# A nanobody against a DsrE family protein

The target is a DsrE family protein from Micrococcales. Its modelled binding site is a mostly helical surface with adjoining loops, mixing charged and hydrophobic side chains.

Target sequence: MSEQNKIAVVIYEPASGDISRVYRGLKTAAEFVEAGDDVAIVFDGSGVEALAALTDTSNPLHALLTSLKDDVRGACAYCATGHKVKDQLVAGGWPLLDQAAGEASIRDLVNEGRQVLNY

Starting nanobody: EVQVVESGGGLVQPGGSLRLSCAASGFASSEDIAAMGWYRQAPGNQHERVAIIGYKGGTNYPDSVKGRFTISRDNAKNTGYLQMNSLKSEDTAVYYCAARKRDFLGTFYWGQGTQVTVSS

Predicted complex (target, then binder):
């Protein structure tokens, strides 16, 4: 049996300027998913804005995000509030992560045995 | 023209089995099908993925079906399969096959769906 990788893709990059880093994170996640690996995608920091922007159906990366919906663990709750996208993310059905005192827990990803790739 | 067509749905008693098939056509080669997946939707619910298989055979399943469902693909025939064992009433749904094309946007092609009903 081939070994299965366990990875996390954590996206910090906002989509407000050049979105190529968000694109790279999502494409890397897709590569691992296509290989049958165990993938968790987390939007943290200003990356919560990228998730909000990509839920717009006119965004060119919307289809890529949608194809990875089941691999998205969620977005940092505290960050979503601070970046004023919380209501938008909740309306879009995205989980908000608060395990680290109201923030997404990167430590949980590491404790799951995941390699963490930051974008 | 790319097409994805499911077959094999039906009515089965709890504890029974079904095997779904997914025929993919119109792709340039089997390598152009980066992944094949099975999704299901019960009335009032969002789609959920129940299996995915990559071109090289790696697979992933959610806990709700792990150990009961098995996905496979025959690259020579561009066909995917979902073996569903130990079926429960909760598995009742329309099942959709999806194929991800190896392109810039990761385009998904969906079939029309096939009904699976698990009922006494």
């Amino acid at each position: 049996m081939s070994e299965q990788n366990k990875i996390a893709v954590v996206i910090y990059e906002p989509a407000s300027g050049d979105i190529s880093r968000v694109y790279r994170g999502l494409k890397t996640a897709a590569e691992f998913v296509e290989a049958g690996d165990d993938v968790a995608i987390v939007f943290d920091g200003s990356g919560v804005e990228a998730l909000a922007a990509l839920t717009d159906t006119s965004n060119p990366l919307h289809a890529l995000l949608t194809s990875l919906k089941d691999d998205v663990r969620g977005a940092c709750a505290y960050c979503a509030t601070g970046h004023k996208v919380k209501d938008q993310l909740v309306a879009g059905g995205w989980p908000l992560l608060d395990q680290a005192a109201g923030e997404a827990s990167i430590r949980d990803l590491v404790n799951e045995g995941r390699q963490v790739l930051n974008y | 023209e790319v097409q994805v067509v499911e077959s094999g749905g039906g009515l089965v008693q709890p504890g029974g089995s079904l095997r779904l098939s997914c025929a993919a056509s119109g792709f340039a080669s089997s390598e152009d099908i980066a992944a094949m997946g099975w999704y299901r939707q019960a009335p009032g619910n969002q789609h959920e993925r129940v299996a995915i298989i990559g071109y090289k055979g790696g697979t992933n399943y959610p806990d709700s079906v792990k150990g009961r469902f098995t996905i496979s693909r025959d690259n020579a025939k561009n066909t995917g399969y979902l073996q569903m064992n130990s079926l429960k009433s909760e598995d009742t749904a329309v099942y959709y096959c999806a194929a991800r094309k190896r392109d810039f946007l990761g385009t998904f092609y969906w079939g029309q769906g096939t009904q699976v009903t698990v009922s006494s």

Numbering runs sequentially along each chain and follows no antibody scheme. At the start, the nanobody's CDR1 and CDR2 loops meet the target between Val33 and Asp37. CDR3 reaches target Tyr23, Lys27, Glu34 and Ser67, while the framework meets target Lys69 through Asp71.

Structures and binding changes alike come from a model's predictions for each variant's interface, not from measurement. All mutations are in the nanobody, and each variant is built on and compared with the baseline, the best design so far.

## CDR2 and the edge of CDR3

G58R puts a long, charged side chain on a CDR2 glycine that grazes target Ala35 and Gly36. The mutation is predicted to be strongly deleterious. No reliable pose emerges, but arginine may need more room than this turn of the target allows.

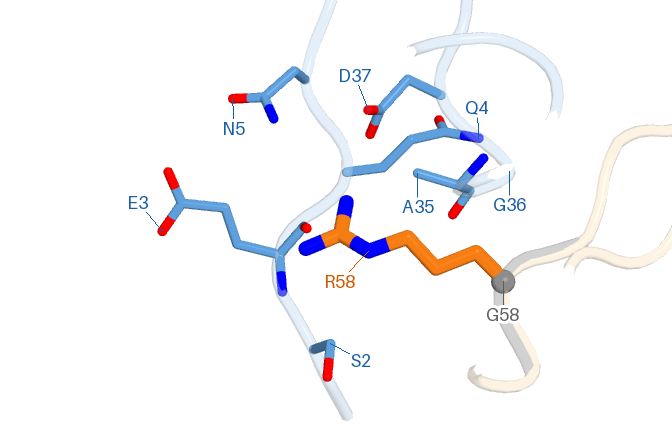
G58R near target Ala35, Gly36 and Asp37, overlaid on the baseline pose, with the old residue gray, the new one orange and the target's residues blue. In every panel, a dashed line is a polar contact in that particular model; some don't hold up in repeat predictions, and the text doesn't count them.

G54E replaces another CDR2 glycine, this one in light contact with target Glu34. The calculation heavily disfavors it and cannot place the nanobody with confidence. Crowding and repulsion between the two carboxylates are both plausible causes.

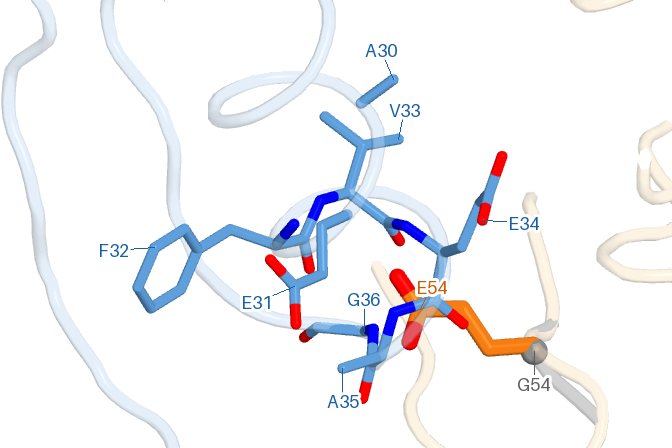
G54E on the baseline pose, near target Val33, Glu34 and Ala35.

In CDR3, R102N changes an arginine that has no steady contact with the target. This variant is expected to be a stronger binder and becomes the baseline. Asn102 makes no steady contact either, so the effect appears indirect. Nanobody Arg49 and Asn60 gain hydrogen bonds to the backbones of target Ser67 and Val33, respectively, although Arg49 stops packing against target Asp70. Nanobody Arg100 loses its hydrogen bond to target Ser67 and sits near the like charge of target Lys27.

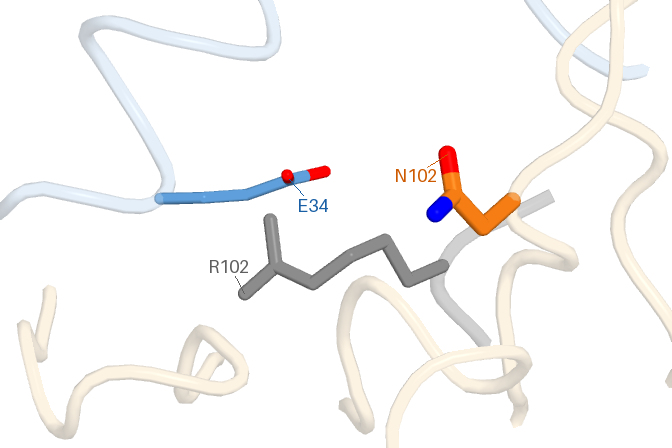
R102N, shown with target Glu34.

N60Y alters the CDR2 asparagine that hydrogen-bonds to the backbone of target Val33 and Asp37 and rests against Gly36. It is predicted to destabilize the complex severely, leaving no dependable pose. A compact amide suits exposed backbone, and tyrosine probably cannot reproduce that geometry.

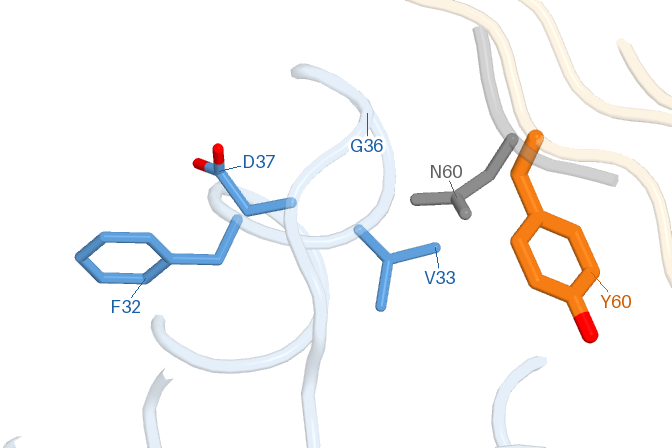
N60Y beside target Val33, Gly36 and Asp37.

Next door, T59K replaces a threonine that only brushes target Glu34 and Gly36. The change is predicted to be neutral and is not kept. Lys59 retains a faint contact with target Gly36 and forms no salt bridge, which suggests that its charge has little to work with here.

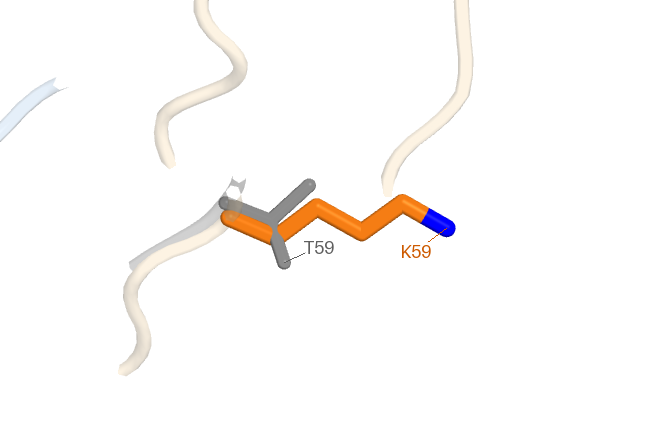
T59K, with no target residue close enough to be drawn.

## CDR3 and its neighbors along the target helices

R100Y removes the CDR3 arginine that forms a salt bridge with target Glu34 while lying close to target Lys27. The variant underperforms badly in silico, and its binding mode is uncertain. Any relief of repulsion from the lysine seems to be outweighed by the lost charge pair or a poorly fitting ring.

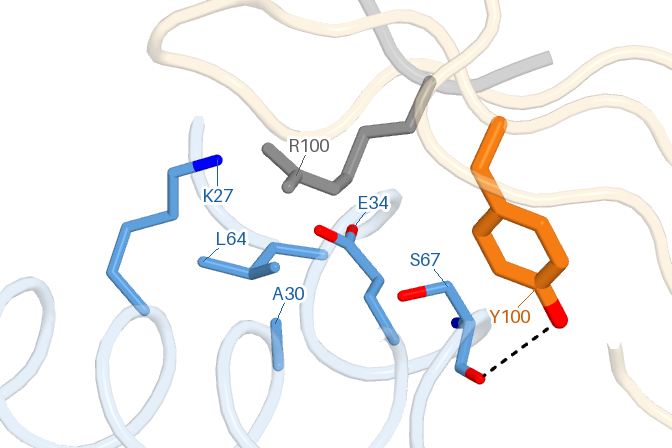
R100Y among target Lys27, Ala30, Glu34 and Ser67.

K56D+T59S+F108V spans two loops. In CDR2, Lys56 has no steady contact and Thr59 skims target Glu34 and Gly36; in CDR3, Phe108 lies against target Ser67. The combination is predicted to be beneficial, and all three mutations enter the baseline.

Asp56 still has no steady partner and Ser59 stays peripheral, but Val108 nestles against target Ala63, Leu64 and Ser67. Nanobody Tyr39 now packs against target Ser67, and nanobody His47 and Gly54 hydrogen-bond to the backbones of target Thr66 and Glu34, respectively. Nanobody Arg100 is no longer close to target Lys27, and nanobody Phe104 loses a backbone hydrogen bond to target Tyr23. The smaller valine may let the surfaces settle together, though no single mutation can be credited.

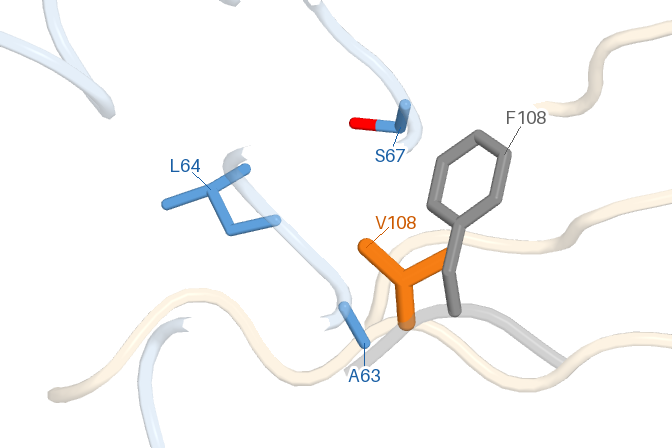
F108V beside target Ala63, Leu64 and Ser67.

D103Y changes a CDR3 aspartate whose backbone hydrogen-bonds to target Lys27. A much weaker binder is expected, with no trustworthy pose. Although the bond uses the main chain, the aspartate may help shape the loop or complement the lysine's charge.

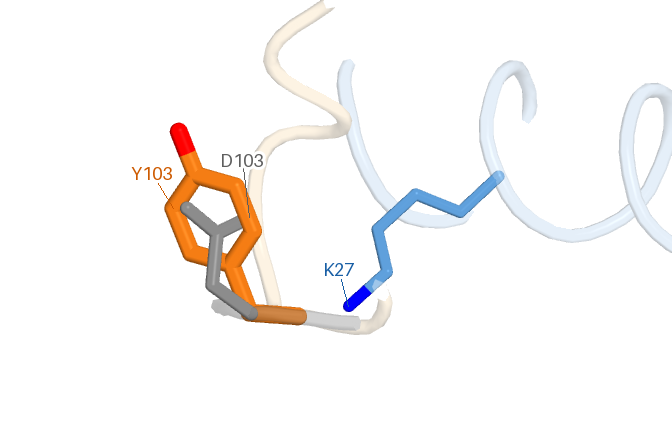
D103Y on the baseline pose, with target Lys27.

R100Y is now made in the updated baseline, where the arginine leans on target Ala30 and pairs with Glu34. Again the calculation strongly disfavors it and finds no convincing arrangement. The same result in two backgrounds supports a role for the salt bridge.

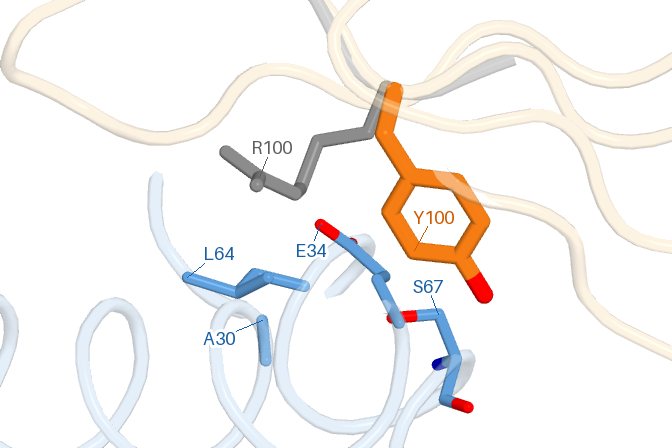
R100Y on the baseline pose, near target Ala30 and Glu34.

A35G+R100L+L105F alters CDR1 Ala35, which sits against target Glu34; Arg100, which contacts target Ala30 and Glu34; and CDR3 Leu105, which packs against target Tyr23 and Leu61. Together they are predicted to be highly deleterious, and the pose is unresolved. Leucine cannot supply the salt bridge, but the other mutations may also contribute.

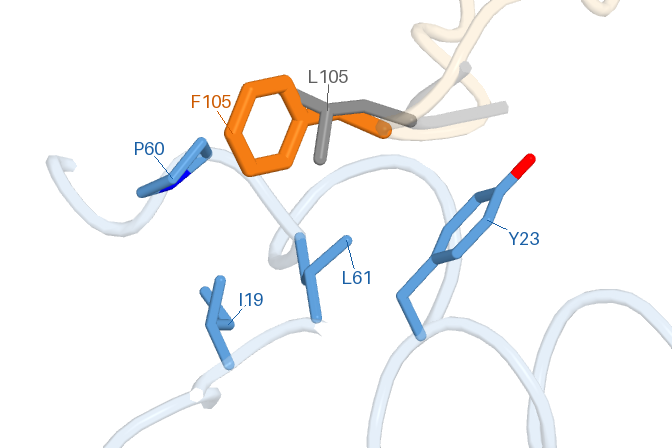
L105F among target Ile19, Tyr23, Pro60 and Leu61.

I52H+R100Y+G106M changes the same arginine along with CDR2 Ile52, which rests on target Glu34, and CDR3 Gly106, which just reaches target Lys27 and Leu64. In silico, the variant falls far below the baseline and has no reliable placement. R100Y does this alone, so little can be learned about its companions.

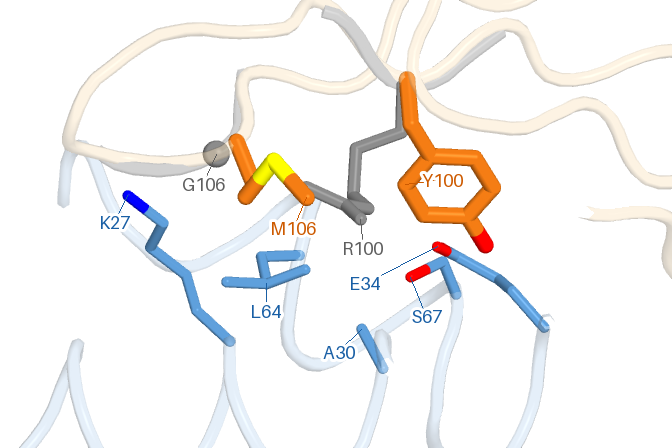
R100Y and G106M on the baseline pose, near target Lys27, Glu34 and Leu64.

I53Y+F104Y+V108Y introduces three tyrosines. CDR2 Ile53 lightly touches target Glu34, while Val108 contacts target Ala63, Leu64 and Ser67. Phe104 lies against target Tyr23, with its backbone bonded to target Lys27. The set is predicted to destabilize the complex greatly. With no clear pose to inspect, added bulk is a reasonable guess, but it cannot be traced to one site.

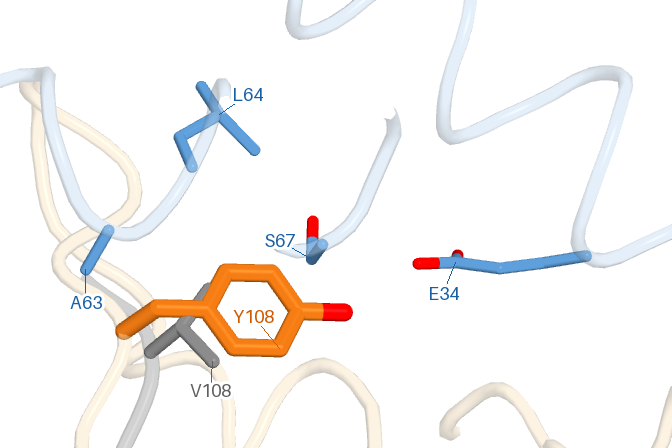
V108Y with target Glu34, Ala63, Leu64 and Ser67.

## Around target Glu34 and its flanks

A35V adds two methyl groups to the CDR1 alanine that abuts target Glu34. Even this modest enlargement is sharply disfavored by the calculation, which yields no credible pose. Alanine probably occupies a space too tight for a branched side chain.

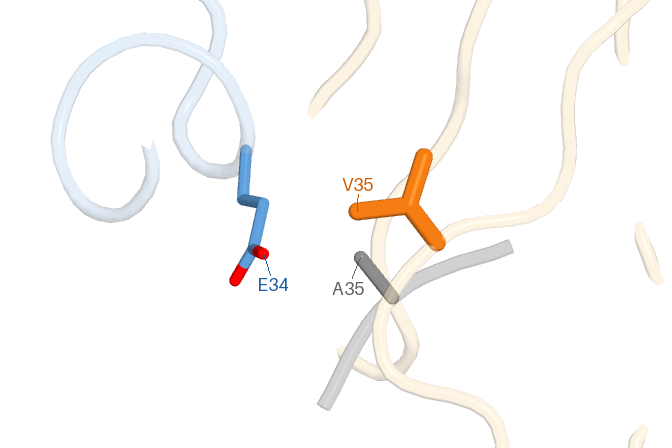
A35V next to target Glu34.

G54R+N60R+V108Y enlarges three contact residues. Gly54 shares a backbone-to-backbone hydrogen bond with target Glu34, Asn60 bonds to the backbone of target Val33 and Asp37, and Val108 meets the helix bearing target Leu64. The variant is expected to bind far more weakly, and its orientation is undetermined. The result echoes G54E and N60Y, consistent with CDR2 needing compact residues here, although the effects cannot be separated.

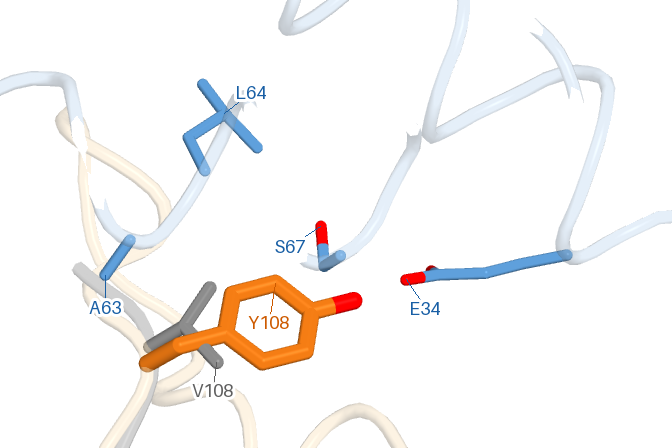
V108Y near target Ala63, Leu64 and Ser67, with Glu34 also drawn.

I53W+F104E+V108I changes Ile53 at the fringe of target Glu34, Phe104 against target Tyr23, and Val108 against target Ala63, Leu64 and Ser67. It underperforms by a wide margin in silico, without a well-defined complex. Trading an aromatic ring for a carboxylate could cost packing, and either larger residue could crowd its surroundings.

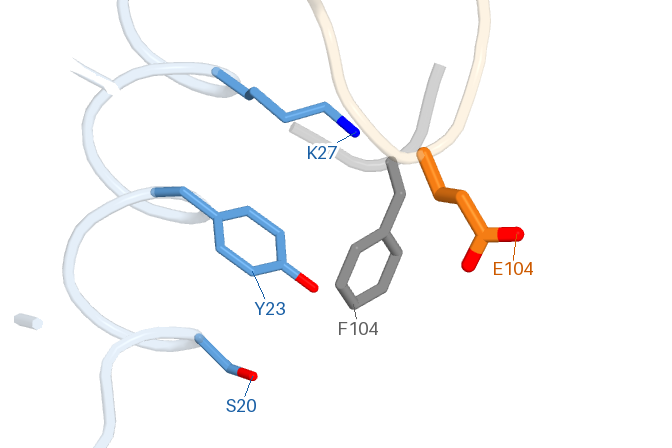
F104E on the baseline pose, near target Ser20, Tyr23 and Lys27.

In A35D+G58R+D103N, the original alanine packs against target Glu34, the glycine grazes target Glu34 and Ala35, and the aspartate's backbone bonds to target Lys27. The combination is predicted to be severely deleterious, with no secure pose. G58R was already disfavored alone in the starting design, and Asp35 would add both bulk and negative charge beside the target's glutamate.

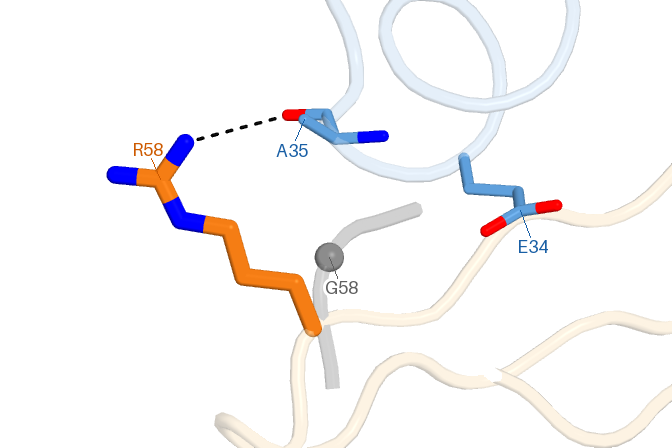
G58R beside target Glu34 and Ala35.

R100I substitutes a branched hydrocarbon for the arginine that contacts target Ala30 and Glu34. The calculation disfavors it heavily and leaves the pose in doubt. Aliphatic and aromatic replacements thus fare alike, suggesting that this position needs arginine's charge and reach.

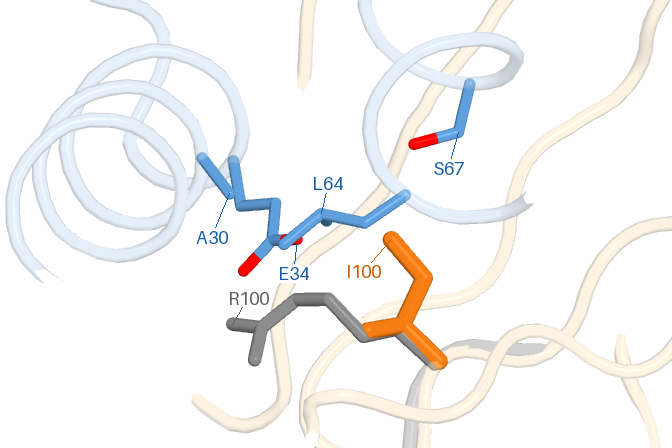
R100I on the baseline pose, near target Ala30 and Glu34.

## CDR3 at target Tyr23, Leu61 and Leu64

L105V shortens the leucine lying against target Tyr23 and Leu61. This variant is expected to be a weaker binder and is not kept. Val105 makes only glancing contact with target Tyr23, Leu61 and Leu64. It is still hydrophobic, but apparently too short to pack well on this patch.

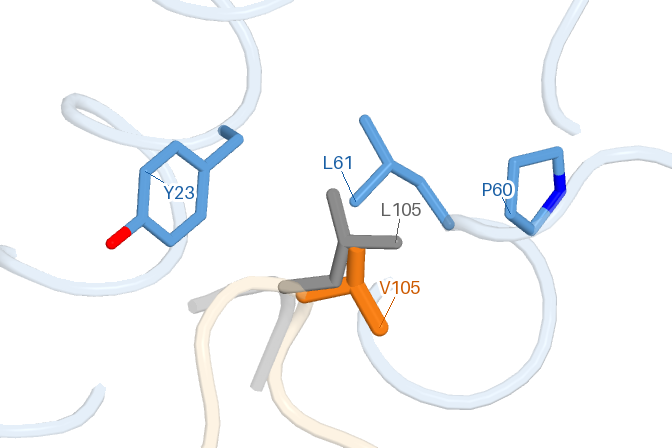
L105V with target Tyr23, Pro60 and Leu61.

G106V adds a side chain where glycine scarcely reaches target Lys27 and Leu64. It is predicted to stabilize the complex and joins the baseline. Val106 packs against both residues, probably filling space between the leucine and the hydrocarbon stretch of the lysine. Nanobody Arg49, Ile52 and Arg100 gain packing against target Asp70, Val33 and Glu34, respectively. In exchange, nanobody Tyr39 loses its contacts with target Ser67, and nanobody His47 its hydrogen bond to target Thr66.

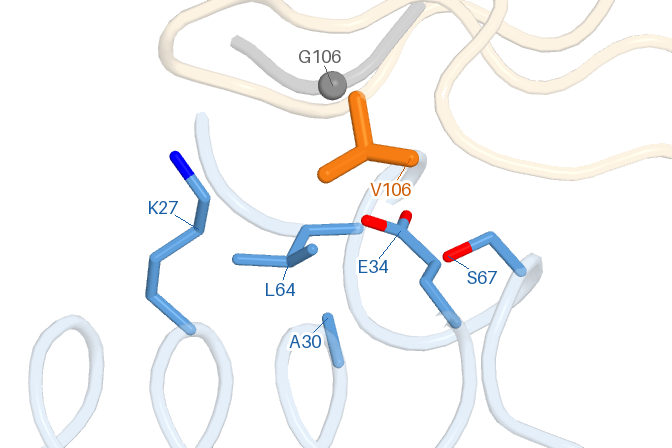
G106V near target Lys27 and Leu64, with the earlier nanobody overlaid on the new pose.

## The interface as a whole

The best design overall carries K56D+T59S+R102N+G106V+F108V. It far outperforms the starting nanobody in silico, and its interface is predicted with confidence.

Final nanobody: EVQVVESGGGLVQPGGSLRLSCAASGFASSEDIAAMGWYRQAPGNQHERVAIIGYDGGSNYPDSVKGRFTISRDNAKNTGYLQMNSLKSEDTAVYYCAARKNDFLVTVYWGQGTQVTVSS

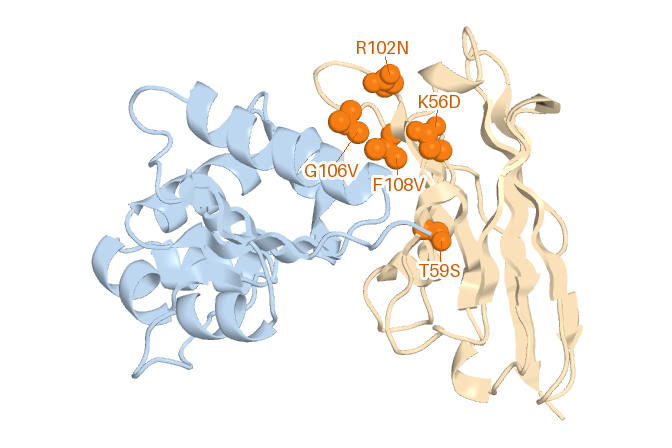
The final complex, with the target pale blue, the nanobody pale orange and the side chains that differ from the start as orange spheres.

The predictions favor a binder that fits closely around target Glu34, with Arg100 supplying a salt bridge and a small Ala35 packed alongside. In CDR2, they favor glycine at positions 54 and 58 and a compact amide at 60 to bond with the target backbone. Nanobody Ile52 covers target Val33 and framework Arg49 pairs with target Asp71, though neither position is tested alone.

In CDR3, the favored design has Asp103 near target Lys27, followed by hydrophobic residues of suitable size: Phe104 and a full-length Leu105 against target Tyr23, and Val106 against target Lys27 and Leu64. Asparagine is preferred to arginine at 102 despite having no steady contact, while Asp56, Ser59 and Val108 are supported only as a group.

The calculations argue against uncharged replacements for nanobody Arg100, bulkier residues at positions 35, 54, 58, 60 and 103, and shortening Leu105. Where they do reward added volume, it is a small hydrophobic side chain at 106, facing nonpolar target surface that glycine leaves largely untouched.